Nanobody mutants against a phosphopantetheine binding protein

The target was a phosphopantetheine binding protein from the Terrabacteria group.

Target sequence: MRDQTVVDVVFEEWRSALGAEHPAEDDDFFAAGGDSQLALQMVSRIERRLDIRFPLEVLFIEGTLGSVLNACEERVSA

Starting nanobody, numbered sequentially along the chain: QVQLVESGGGLVQAGGSLRLSCAASGSIGRILFMGWYRQAPGKQRELVAAILFDGSIIYADSVKGRFTLSRDNAKNTVYLQMNSLKPEDTAVYYCNVIALHRYWGQGTQVTVSS

Predicted structure:
């Protein structure tokens, strides 16, 4: 079961970065039209809103909305 | 007109070595991530090794101690030295670079016979 605060923040910022109306967890940031400038901006906003340090390599290595959610949940719990 | 040129694949006996290279050409800009993924038949693509923008290097657990990633900044080229190769290393190896966009190479086959 996902943390609802993490879900709300990450979905909002992902939606804002990509213009996606109904993002799914298996959506890939770069395949959905993202670029590195959008990625860094999105990550910066997520870090501020959740008060975490996001592991940027997750976005480069895995790149999916689900992977971003998982990483954020781990960092909020730490 | 960014192109990734991969080379160095081939057929080798178990215990042998290969060196892959990937050169990025064109106006690619600042590179944030550069490295290698691999995909074996019927399996999902997996990270092998990559260099991040801060100079840190990540290796998959299955290749640590056997593979070494290095970079020639003057040529925008990364090298993957693969030693002590095993049949389970058999796959198509793909160069991957993230600058403004994510770029993929065409892939190079590595086949390790027992």
């Amino acid at each position: 079961m996902r943390d609802q605060t993490v879900v709300d923040v990450v979905f909002e910022e992902w939606r804002s970065a990509l213009g996606a109306e109904h993002p799914a967890e298996d959506d890939d940031f770069f395949a959905a039209g993202g670029d590195s400038q959008l990625a860094l901006q999105m990550v910066s906003r997520i870090e501020r809103r959740l008060d975490i340090r996001f592991p940027l390599e997750v976005l480069f290595i895995e790149g999916t909305l689900g992977s971003v959610l998982n990483a954020c949940e781990e960092r909020v719990s730490a | 007109q960014v192109q990734l040129v991969e080379s160095g694949g081939g057929l080798v006996q178990a215990g042998g070595s290969l060196r892959l290279s990937c050169a990025a050409s064109g106006s690619i800009g600042r590179i944030l991530f550069m490295g290698w993924y691999r995909q074996a038949p019927g399996k999902q693509r997996e990270l092998v090794a990559a260099i991040l923008f801060d100079g840190s290097i990540i290796y998959a657990d299955s290749v640590k101690g056997r593979f070494t990633l290095s970079r020639d900044n003057a040529k925008n080229t990364v090298y993957l030295q693969m030693n002590s190769l095993k049949p389970e290393d058999t796959a198509v190896y793909y160069c991957n670079v993230i600058a403004l966009h994510r770029y993929w190479g065409q892939g190079t086959q590595v086949t390790v016979s027992s």

All structures and binding effects described here were predicted by computation, not measured.

The first mutant was L32Y/L100I/R102T. In the starting nanobody, L32 in CDR1 lay against target F60. In CDR3, L100 touched target D35 and Q37 and shared a backbone hydrogen bond with S36, while R102 touched target F30 and hydrogen-bonded to the F60 backbone. Predicted binding was much weaker. No reliable pose emerged to show which mutation was responsible.

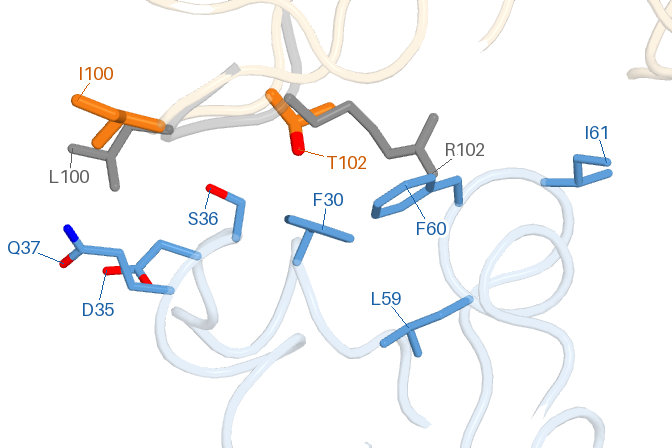
L100I and R102T overlaid on the earlier pose near target F30, D35, Q37 and F60, with old side chains gray, new ones orange and target residues blue. Dashes in these pictures mark polar contacts in a single prediction; some don't hold up in repeat predictions, and the text doesn't count them.

I28V/F53D/D54T/H101R replaced F53 in CDR2, which rested on target L56 and F60, along with H101, which grazed target D35, and two residues without lasting contacts. It ranked worse than the start. D53, V28 and T54 made no steady contact, R101 only brushed target G33 and G34, and L100 lost target Q37. The lost packing may have contributed.

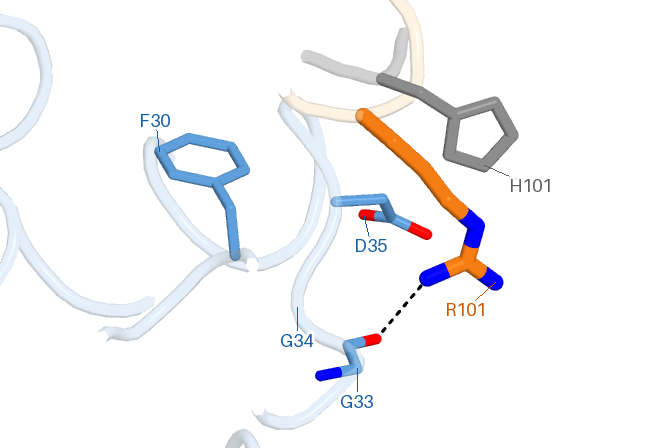
H101R beside target G33, G34 and D35.

L32Y/I98V/R102K changed three residues around target F60, of which I98 and R102 also touched target F30. Predicted binding improved, and this became the current lead. Y32 reached target S36 and L40 as well as F60, V98 kept the old contacts, and K102 added packing against F60. The wider coverage probably outweighed the loss of hydrogen bonds from framework Y37 to the target backbone at F60 and I61, though no mutation was isolated.

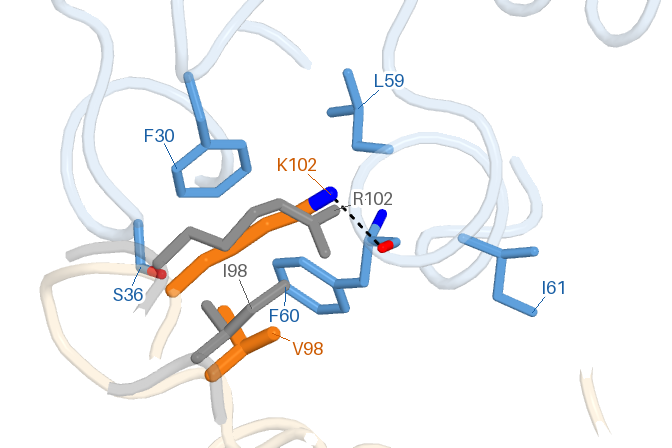
R102K and I98V with target F30, S36 and F60.

Y32I/F53Y/I58Y/L100K was built on this lead, in which Y32 covered target S36, L40 and F60, F53 met target L56, I58 grazed target I61, and L100 lay along target D35 to Q37. It ranked far worse. The complex could not be modelled confidently, leaving the cause open.

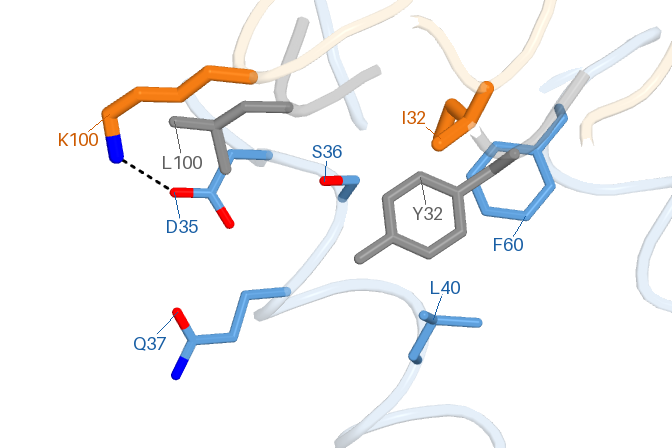
Y32I and L100K with target D35, S36, Q37, L40 and F60.

L100G/H101Y/K102Y rewrote the CDR3 stretch that faced target D35 to Q37 at one end and F30 and F60 at the other. It underperformed heavily in silico and gave no dependable pose. Glycine may have loosened the loop, or the tyrosines may have crowded it.

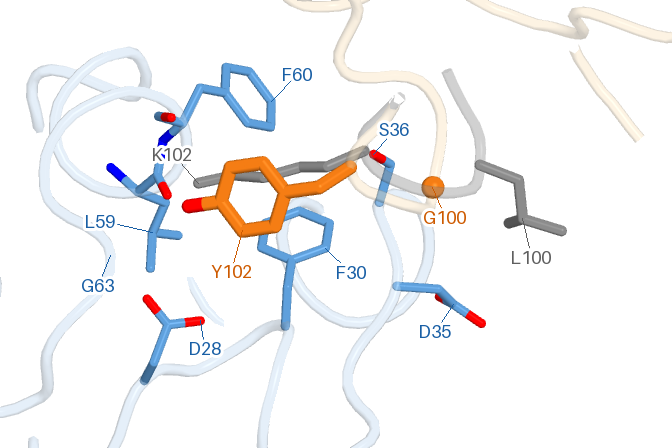
K102Y and L100G overlaid on the earlier pose near target F30, D35, S36 and F60.

L100T changed only the leucine lying against target D35 and Q37. Predicted binding was sharply reduced. T100 kept the backbone hydrogen bond with target S36 but lost the packing on either side, suggesting that a short, polar, beta-branched side chain could not cover this surface as leucine did.

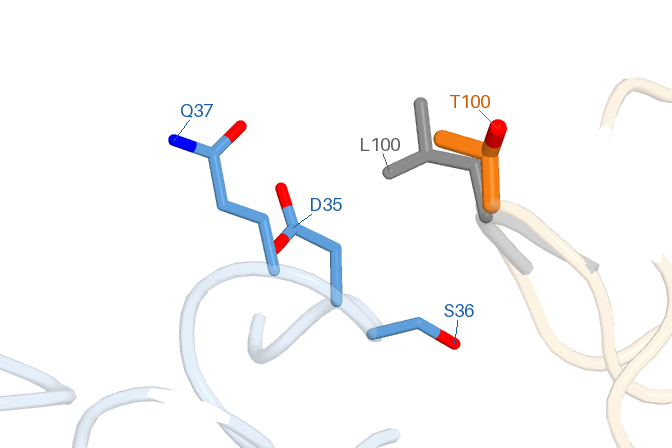
L100T beside target D35, S36 and Q37.

In Y32W/F33Y/L52I/A99V, the residues replaced were Y32 over target S36, L40 and F60, F33 on target F60 and I61, L52 on target E57, and A99, whose backbone bonded to target S36. The mutant ranked far worse. Those contacts all survived, W32 added target L56, and Y37 and F53 regained target I61 and F60, respectively. However, framework L47 lost target I61 and K102 stopped packing against F60. These mixed changes did not explain so large a drop.

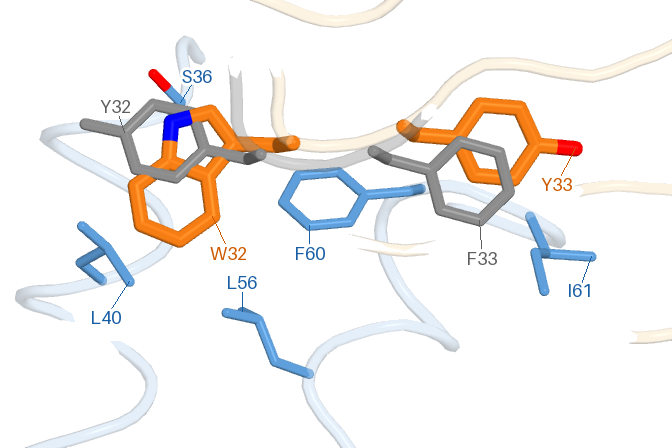
Y32W and F33Y with target S36, L40, L56, F60 and I61.

F33Q put an amide in place of the ring that touched target F60 and I61. Predicted binding was much weaker, and the nanobody found no convincing placement. A polar group was probably a poor partner for these hydrophobic side chains.

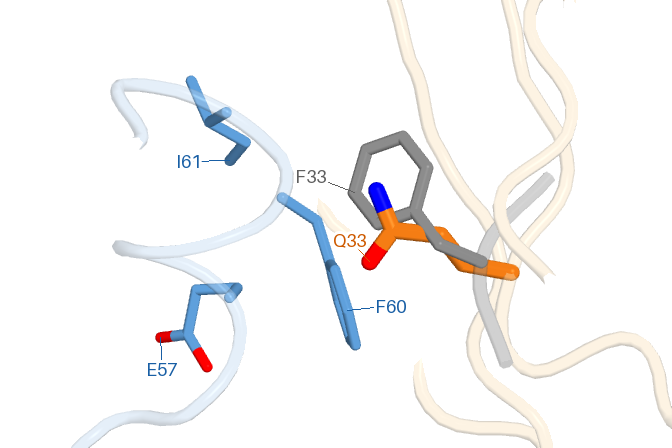
F33Q overlaid on the earlier pose near target E57, F60 and I61.

I58V/V98R/A99S/H101N altered V98, which touched target F30 and F60, A99, bonded to target S36, and the marginal I58 and H101. It ranked far below the current lead. With no trustworthy pose, a bulky charge between the target's aromatic rings was only a plausible cause.

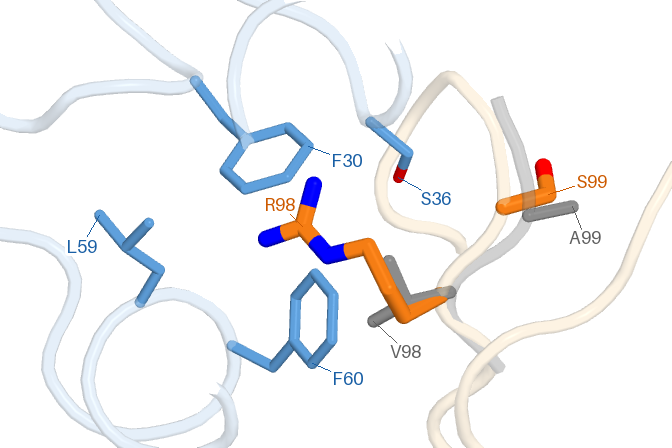
V98R and A99S overlaid on the earlier pose near target F30, S36 and F60.

F33M exchanged the ring on target F60 and I61 for methionine. It outperformed the current lead in silico and was carried forward. M33 held both partners, while I58 gained target E57 and V98 lost target F30. Set beside F33Q, this suggested that a flexible side chain fitted well here provided it stayed hydrophobic.

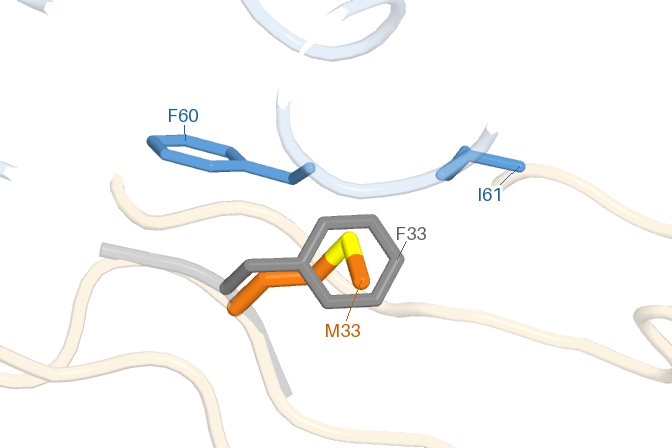
F33M beside target F60 and I61.

Y32H/L52F/V98I/L100G changed Y32 and V98, both on target F60, plus L52 on target E57 and L100 on target D35 and Q37. Predicted binding was greatly reduced. H32 and G100 gained hydrogen bonds to target S36, F52 added target F60 and I61, and I98 added target F30. However, the leucine's packing vanished, as did that of M33 on target I61 and K102 on target F60, and A99 lost its hydrogen bond. Given L100T, removing the leucine was a likely contributor.

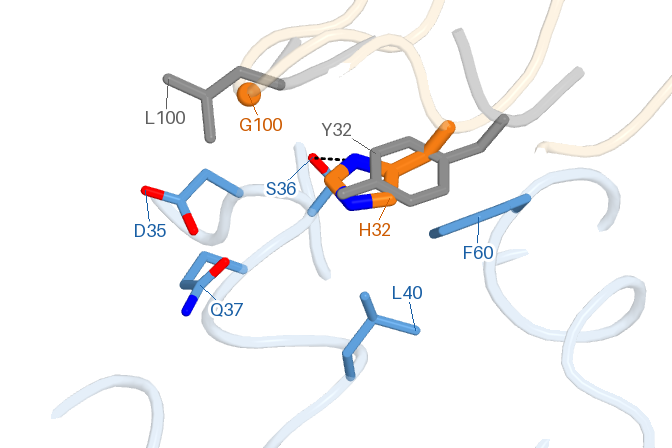
Y32H and L100G with target D35, S36, Q37, L40 and F60.

V98L lengthened a CDR3 side chain that rested on target F60. It ranked worse. L98 also reached target F30, and Y37 bonded to the target I61 backbone, but K102 no longer packed against F60. The larger residue may have displaced its neighbour despite the added contacts.

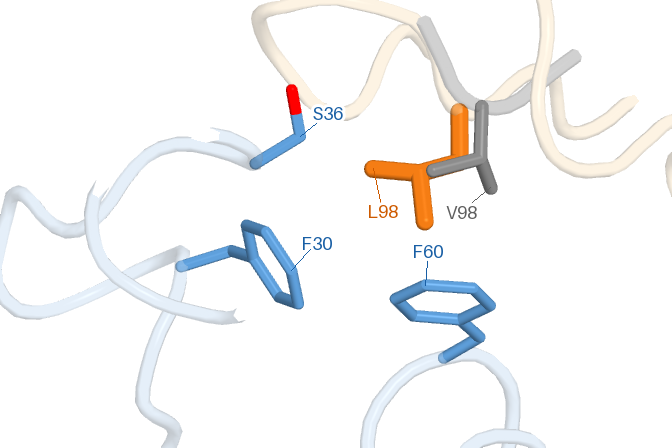
V98L with target F30, S36 and F60.

K102Y replaced the lysine that lay across target F30 and F60 and hydrogen-bonded to the F60 backbone. Predicted binding was far weaker, with no settled pose. A rigid ring probably could not both pack there and reach the backbone, as the flexible lysine and arginine had.

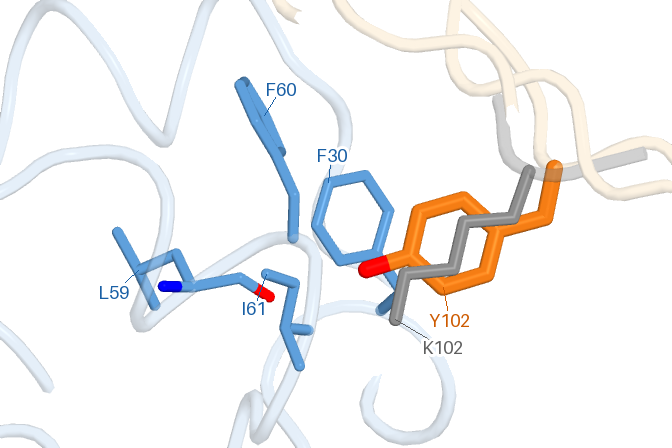
K102Y overlaid on the earlier pose near target F30, L59, F60 and I61.

I28V/L52R/F53D/D54T mainly changed CDR2, where L52 touched target E57 and F53 touched target L56; I28 and D54 had no steady partners. Predicted binding was stronger, making this the current lead. R52 formed a salt bridge with target E57 and packed against both E57 and F60, while the other new residues made no lasting contact. Those three mutations had earlier ranked worse alongside H101R, so the charge pair was the likeliest source of the gain, although the backgrounds differed.

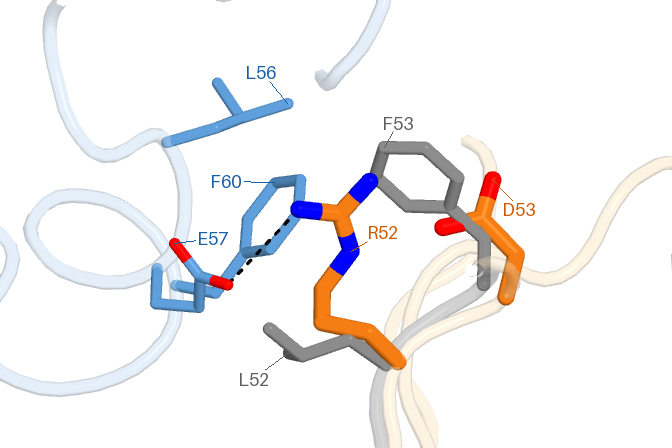
L52R and F53D with target L56, E57 and F60.

Y32L/R52Y/A99V replaced the tyrosine over target S36, L40 and F60, the arginine paired with target E57, and the alanine bonded to target S36. It underperformed by a wide margin in silico. The pose was uncertain, but tyrosine could not have kept the salt bridge, and leucine at 32 had earlier covered less of the target.

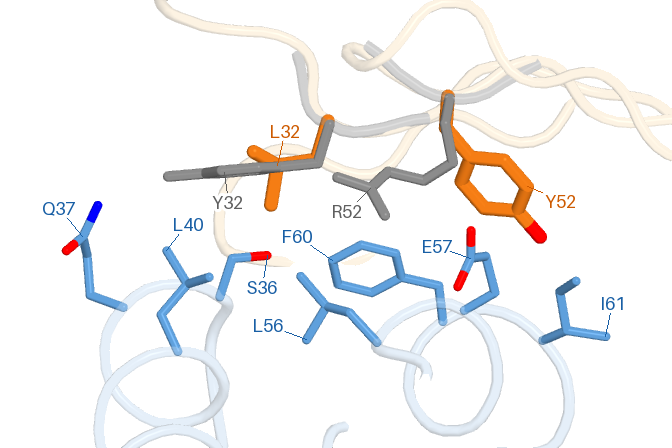
Y32L and R52Y overlaid on the earlier pose near target S36, L40, E57 and F60.

M33L/I58H/L100H/K102W spanned the interface, changing M33 on target F60 and I61, I58 on target E57, L100 on target D35 and Q37, and K102 on target F30 and F60. It ranked far worse and yielded no reliable complex. The earlier single mutants made positions 100 and 102 reasonable suspects.

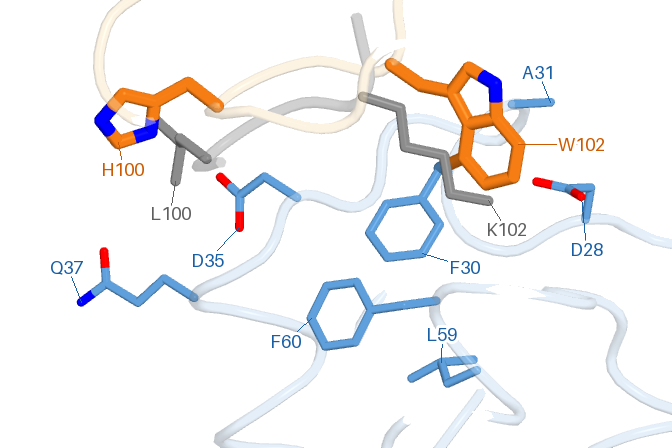
K102W and L100H with target F30, D35, Q37 and F60.

Y32V/R52L/I58L/A99K altered both residues touching target E57, R52 and I58, together with Y32 and A99 beside target S36. Predicted binding was much reduced, and no clear binding mode remained. Losing the ring and the salt bridge could both have mattered, as could the bulk of K99.

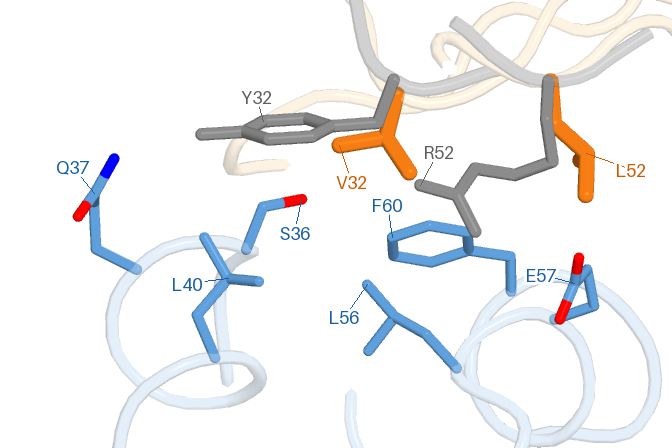
Y32V and R52L overlaid on the earlier pose near target S36, L40, E57 and F60.

R30S/Y32L/V98I/K102Q changed R30, which had no steady contact, and three residues surrounding target F60. It fell far short of the current lead in silico. No pose was secure enough to interpret, though disturbed packing around F60 was a possible reason.

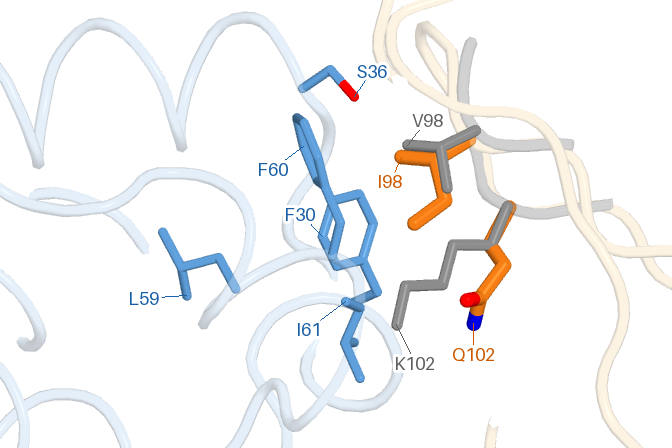
K102Q and V98I overlaid on the earlier pose near target F30, S36 and F60.

The best design overall carried I28V/L32Y/F33M/L52R/F53D/D54T/I98V/R102K. It ranked far better than the start, and its interface was predicted with confidence.

Final sequence: QVQLVESGGGLVQAGGSLRLSCAASGSVGRIYMMGWYRQAPGKQRELVAAIRDTGSIIYADSVKGRFTLSRDNAKNTVYLQMNSLKPEDTAVYYCNVVALHKYWGQGTQVTVSS

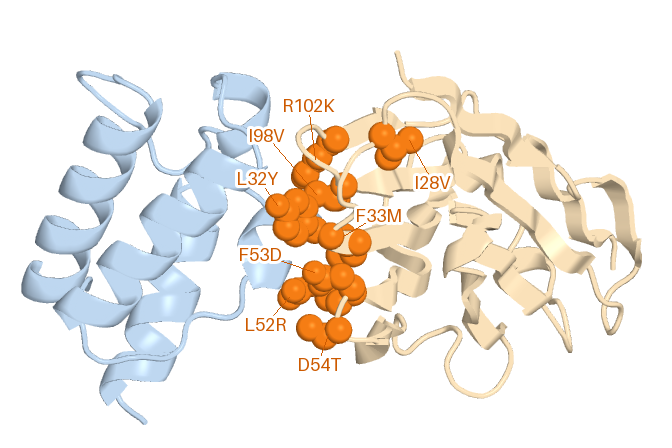
The whole final complex, with the target pale blue, the nanobody pale orange and side chains that differ from the start as orange spheres.

The predictions favored a binder that surrounded target F60 with positions 32, 33, 52, 98 and 102 and held target D35 to Q37 with CDR3. Single mutants supported a flexible hydrophobic methionine at 33, a compact valine at 98, leucine at 100, and a slender hydrogen-bond donor such as lysine at 102. Combined mutants pointed, less directly, to tyrosine at 32 for reaching target S36 and L40, and to arginine at 52 opposite target E57. Binder L47 and I58 added packing, and the backbones of A99 and L100 bonded to target S36.

The predictions disfavored a polar amide at 33, a longer side chain at 98, a shortened one at 100 and an aromatic ring at 102. Mutants that gained contacts while giving up the packing of L100 or K102 still ranked worse.